Scientist: Which surface of the target does the binder cover?

Colleague: A patch of helices, loops and a little strand, with aromatic side chains flanked by charged ones. The target is an OmpR/PhoB-type domain-containing protein from unclassified Armatimonadota.

Scientist: The target sequence is MARILVLGKGEREVSSIAAPLAGMSHFVGRAWDDSSLADAVANGSPELVVLDMRIGQISLAEARQMMETYDQVTEAARFAVVESTSNPELATRYVDDFILYPFEESELAVRLTRLLNRSRHMKSGNLLTADGLVIDTESFEVTVEGRKLALTFKEFELLRYLASHSGRVNTREALLNQVWGYEYFGGLRTVDVHIRRIRAKLGLKHEHLIQTVHGVGYKFVA

The starting design, an 89-residue helical minibinder, is MSSKEFLAKLVEKLYKFIFNERKRLSNKEFNEKLKEYEKDLKEAEKKQDEEDKEILKEMIKFLENLDDLTYEEIKQEFKKLREAIRKFR

Colleague: However plausible they look, all the structures and binding effects here are computed, not measured. Each mutant is built on and compared with the template, the best binder so far.

Scientist: In the binder, K28 on helix 2 touches target D71, and Y71 on helix 4 rests against target F140, F153 and F156. What is the predicted consequence of K28Q/Y71F?

Colleague: Enhanced binding, so this becomes the template. Q28 meets target Y182, while F71 keeps all three aromatic partners. Shedding a hydroxyl may suit that greasy patch, but neither swap can be credited alone.

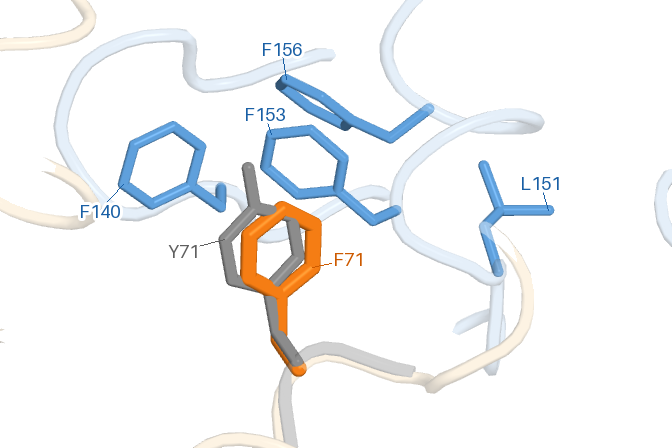
Y71F beside target F140, L151, F153 and F156, with the old binder overlaid on the new pose (old side chain gray, new orange, target blue). Dashes in these pictures mark polar contacts in a single prediction; only those that persist from model to model count as bonds in the text.

Scientist: Binder D67, on helix 3, forms a salt bridge with target K154 and backbone hydrogen bonds to target T152 and K154. The backbone of nearby L69 bonds to target F153. Does D67T/L69V improve predicted binding?

Colleague: No, it declines sharply. V69 keeps its bond, but T67 loses the salt bridge and the T152 bond. These beta-branched residues may distort the turn into helix 4.

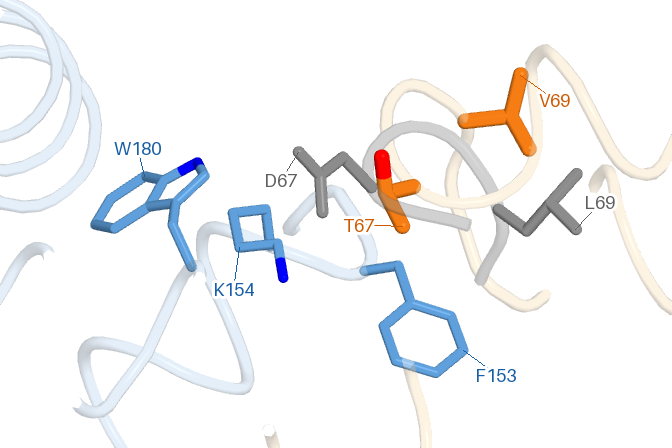
D67T/L69V near target F153, K154 and W180.

Scientist: D67L/F71L alters that same aspartate and the ring lying against the target's three phenylalanines. Is predicted binding impaired?

Colleague: Yes, severely. L67 gains contact with target F153 but loses the salt bridge and T152 bond. L71 reaches only target F140, and binder R22 now touches the other two rings. Both sites probably suffer.

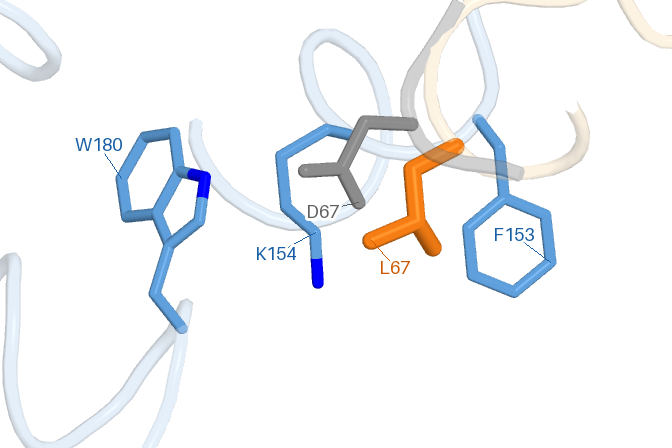
D67L near target F153, K154 and W180.

Scientist: Binder K23, on helix 1, forms a salt bridge with target E138; R82, on helix 4, has no lasting contact. How would you categorise K23Q/R82H?

Colleague: Affinity-neutral, by prediction, so the template stays. Q23 hydrogen-bonds to target E138 and H82 remains uninvolved. A neutral polar partner seems sufficient there.

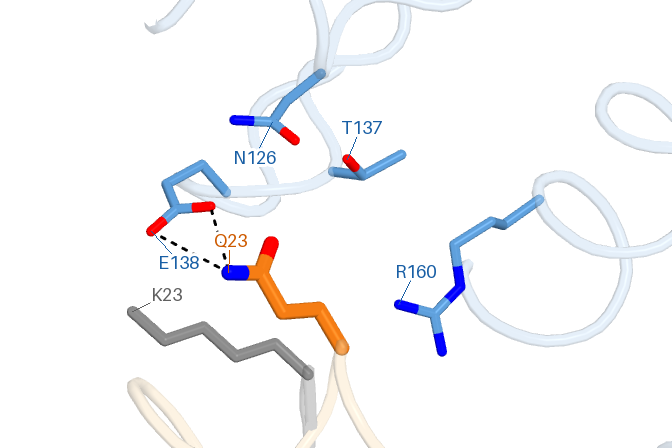
K23Q near target N126, T137, E138 and R160.

Scientist: Binder R22, on helix 1, leans on target F140 and pairs with target E157, close to the like-charged R160. F71 sits among the aromatics. Is R22K/F71Y predicted to bind more tightly?

Colleague: No, less tightly. Y71 retains the three ring contacts. K22 keeps the salt bridge but trades target F140 for F153. Arginine's flat end may cover F140 better, though the restored hydroxyl could also matter.

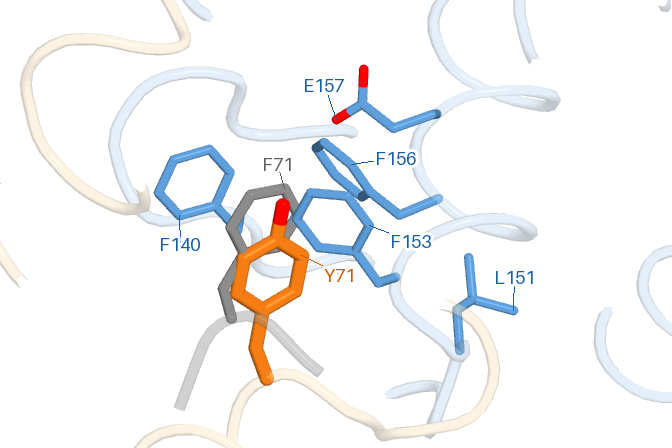
F71Y among target F140, L151, F153, F156 and E157.

Scientist: Binder N27, on helix 2, touches target Q178 and bonds to its backbone, while D67 pairs with target K154. How does N27L/D67N compare in predicted affinity?

Colleague: It falls short. L27 exchanges Q178 for target E157, Y161 and V179. N67 keeps both backbone bonds without the salt bridge. Leucine's packing may not repay the lost polar interactions.

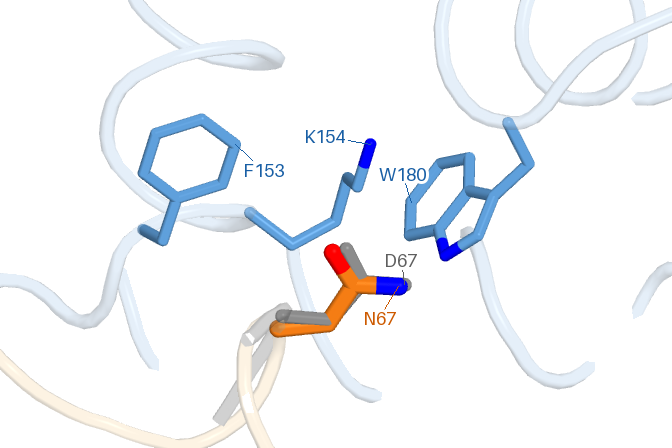
D67N near target F153, K154 and W180.

Scientist: Binder T70, in the loop before helix 4, touches target A150 and L151, next to F71 in its aromatic cluster. What is predicted for T70V/F71M?

Colleague: Reduced binding. V70 adds contact with target T152, and M71 gains a backbone bond to target L151 but loses F156. Binder K23 also stops packing against target E138. A flexible chain probably replaces the ring poorly.

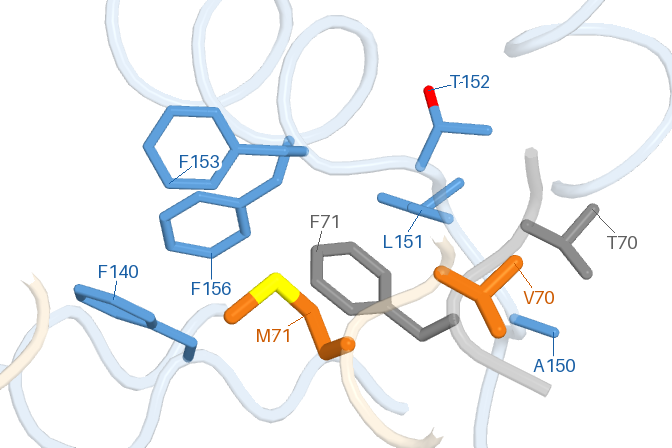
T70V/F71M beside target F140, A150, L151, T152, F153 and F156.

Scientist: Binder K35, on helix 2, forms a salt bridge with target E183. Does K35H/F71W, which also enlarges the ring facing the phenylalanines, improve predicted binding?

Colleague: No, it declines. H35 has no stable partner, and W71 misses target F156. The lost charge pair, an awkward tryptophan fit, or both could be responsible.

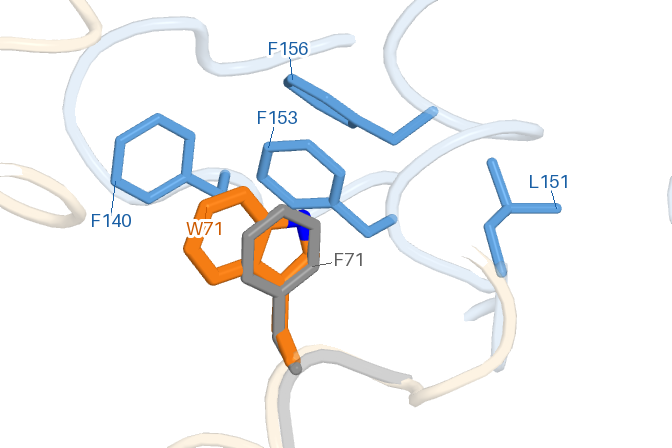
F71W beside target F140, L151, F153 and F156.

Scientist: Binder I18, on helix 1, only grazes target F140 and F153, whereas D67 holds target T152 and K154. Does I18L/D67M impair predicted binding?

Colleague: Yes, greatly. L18 brushes only F140. M67 touches target F153 but loses the salt bridge and T152 bond, and binder L66 slips off F153. As with leucine, a greasy residue at 67 seems to disturb this junction.

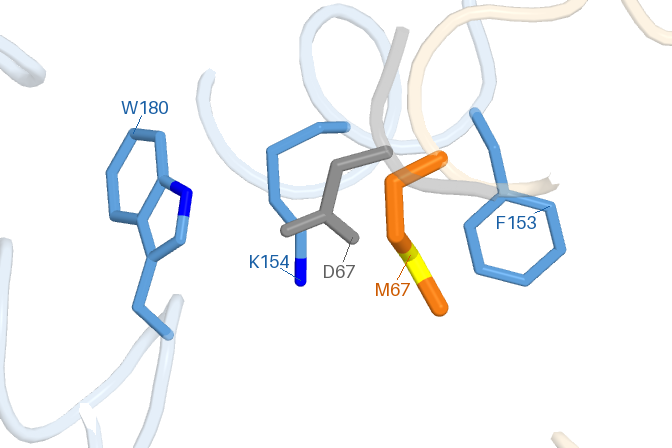
D67M near target F153, K154 and W180.

Scientist: Binder F30, on helix 2, lies against target F153, whose backbone bonds to binder L69. Which category does F30L/L69E fall into?

Colleague: Strongly affinity-reducing, in the prediction. No reliable pose emerges, so the new contacts are unknown. Removing a ring and introducing charge beside a hydrophobic patch could each be costly.

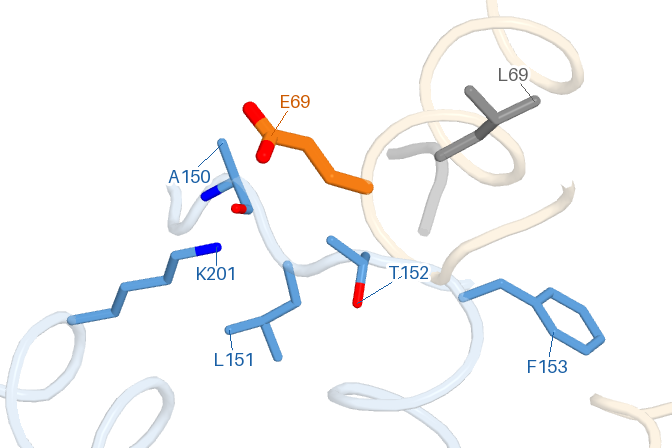
L69E overlaid on the template's pose, near target A150, L151, T152, F153 and K201.

Scientist: Binder L66, on helix 3, also touches target F153, beside the salt bridge from D67 to target K154. Is L66W/D67N expected to bind more tightly?

Colleague: No, far less tightly. W66 still meets F153, and N67 loses only the salt bridge. The contacts hardly explain so large a drop, though tryptophan may crowd the site.

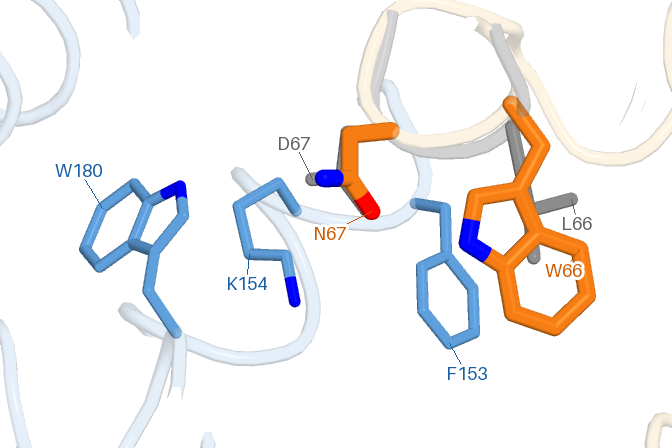
L66W/D67N near target F153, K154 and W180.

Scientist: F71Y/E72P changes the binder's ring in the aromatic cluster and its neighbour, which has no steady target contact in the template. How does predicted affinity compare?

Colleague: It matches the template closely. Y71 keeps all three partners and P72 has none. Tyrosine appears acceptable here, and proline is often tolerated near the start of a helix.

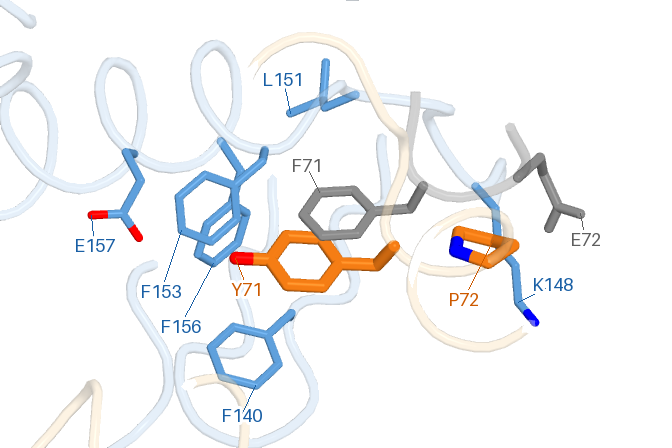
F71Y/E72P near target F140, K148, L151, F153, F156 and E157.

Scientist: I18T/F71Y combines that ring swap with a change to the isoleucine skimming target F140 and F153. What is the predicted consequence?

Colleague: Greatly reduced binding. T18 brushes only F153, Y71 keeps its partners, and binder R22 and K23 pick up contacts. Since tyrosine is tolerated alongside P72, suspicion falls on T18, which may weaken the packing that positions helix 1.

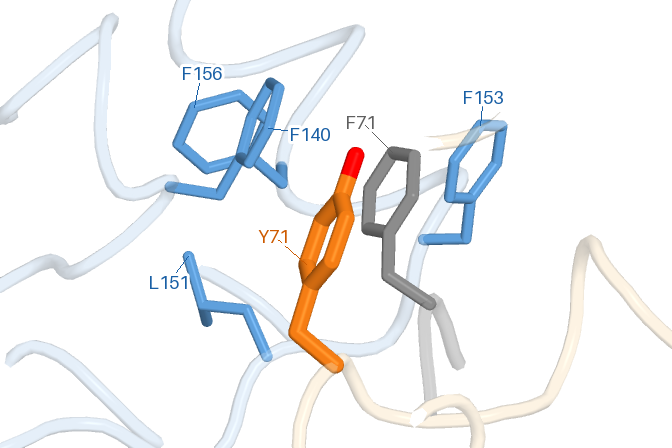
F71Y beside target F140, L151, F153 and F156.

Scientist: Binder N27 bonds to the backbone of target Q178, while D52, on helix 3, makes no lasting contact. Does N27F/D52V improve predicted binding?

Colleague: Yes, it improves, giving a new template. F27 lies against target E157, R160, Y161 and V179, and V52 stays off the interface. The broad ring reaches R160, which leucine does not, and may thereby repay the lost hydrogen bond. An indirect contribution from V52 remains possible.

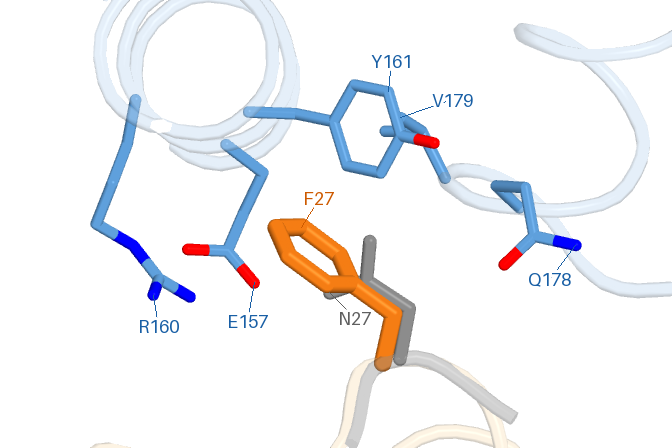
N27F beside target E157, R160, Y161, Q178 and V179.

Scientist: Binder Q28 now only skims target N177, G181 and Y182, and R82 has no partner. Is predicted binding impaired by Q28K/R82H?

Colleague: No, it's preserved, and the template stays. K28 grazes target Q178, while H82 makes no steady contact. Both positions seem peripheral.

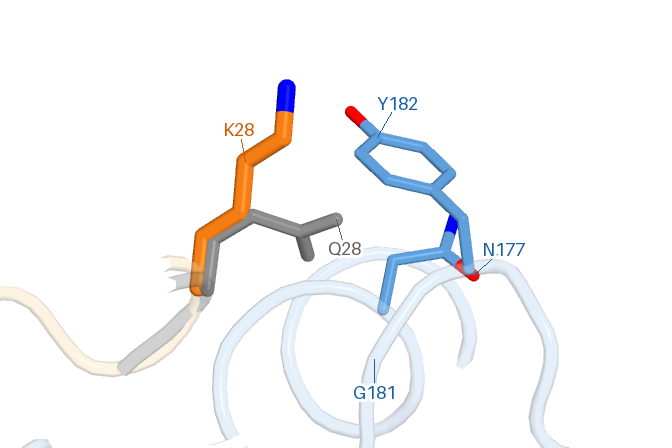
Q28K near target N177, G181 and Y182.

Scientist: Binder K35 pairs with target E183, and D68, ending helix 3, brushes target T152. How would you classify K35S/D68A?

Colleague: As affinity-reducing, by prediction. S35 loses the salt bridge, while A68 still brushes T152. Both mutants replacing K35 fare worse, suggesting its charge helps, though each carries another swap.

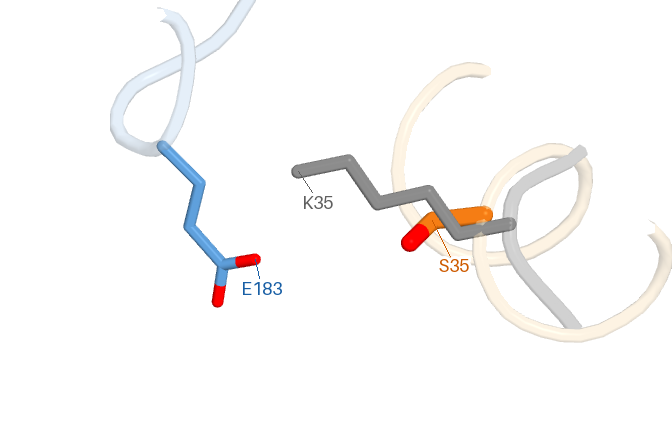
K35S near target E183.

Scientist: K23Q/D67N neutralises the binder's partners for target E138 and K154. Is it predicted to bind more tightly?

Colleague: No, about as tightly. Q23 grazes target T137 and E138, and N67 keeps both backbone bonds. Those salt bridges thus look dispensable, pointing to N27L and L66W as the likelier culprits in the earlier D67N mutants.

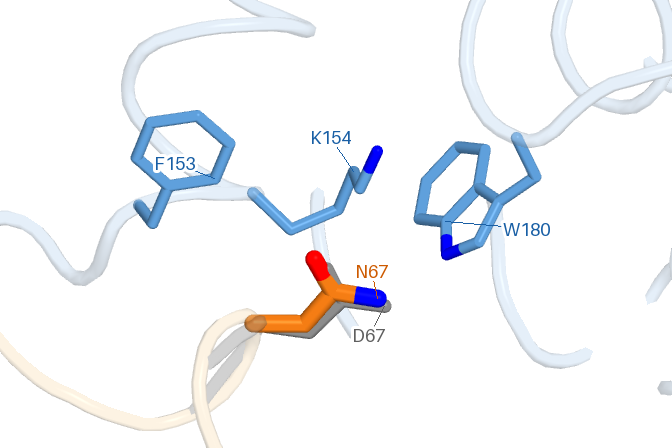
D67N alongside target F153, K154 and W180.

Scientist: Which design is best overall?

Colleague: The one carrying N27F/K28Q/D52V/Y71F, with a confidently modelled interface and far better predicted binding than the start. Its sequence is MSSKEFLAKLVEKLYKFIFNERKRLSFQEFNEKLKEYEKDLKEAEKKQDEEVKEILKEMIKFLENLDDLTFEEIKQEFKKLREAIRKFR

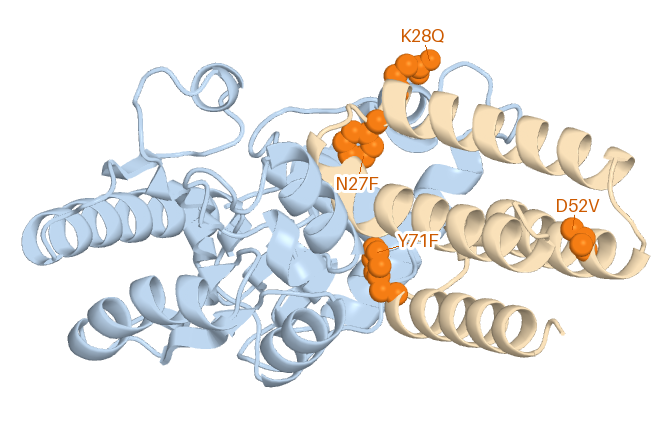
The final complex, with target pale blue, binder pale orange and side chains that differ from the start as orange spheres.

Scientist: What does this target want from a binder?

Colleague: The predictions favor hydrophobic cover for target F140, F153 and F156: phenylalanine or tyrosine at binder 71, supported by F19, F30, L66 and I74, with I18 behind. They also favor phenylalanine at binder 27, against target R160, Y161 and V179.

At binder 67, aspartate or asparagine preserves the backbone bonds to target T152 and K154, which appear to matter more than the charge. Binder R22 and K35 look worth keeping opposite target E157 and E183, whereas 23, 28 and 82 tolerate the polar swaps tried.

Because swaps come in pairs, blame is tentative, but the predictions argue against threonine, leucine or methionine at 67; leucine, methionine or tryptophan at 71; tryptophan at 66; replacing I18; and combining a smaller residue at 30 with a charge at 69.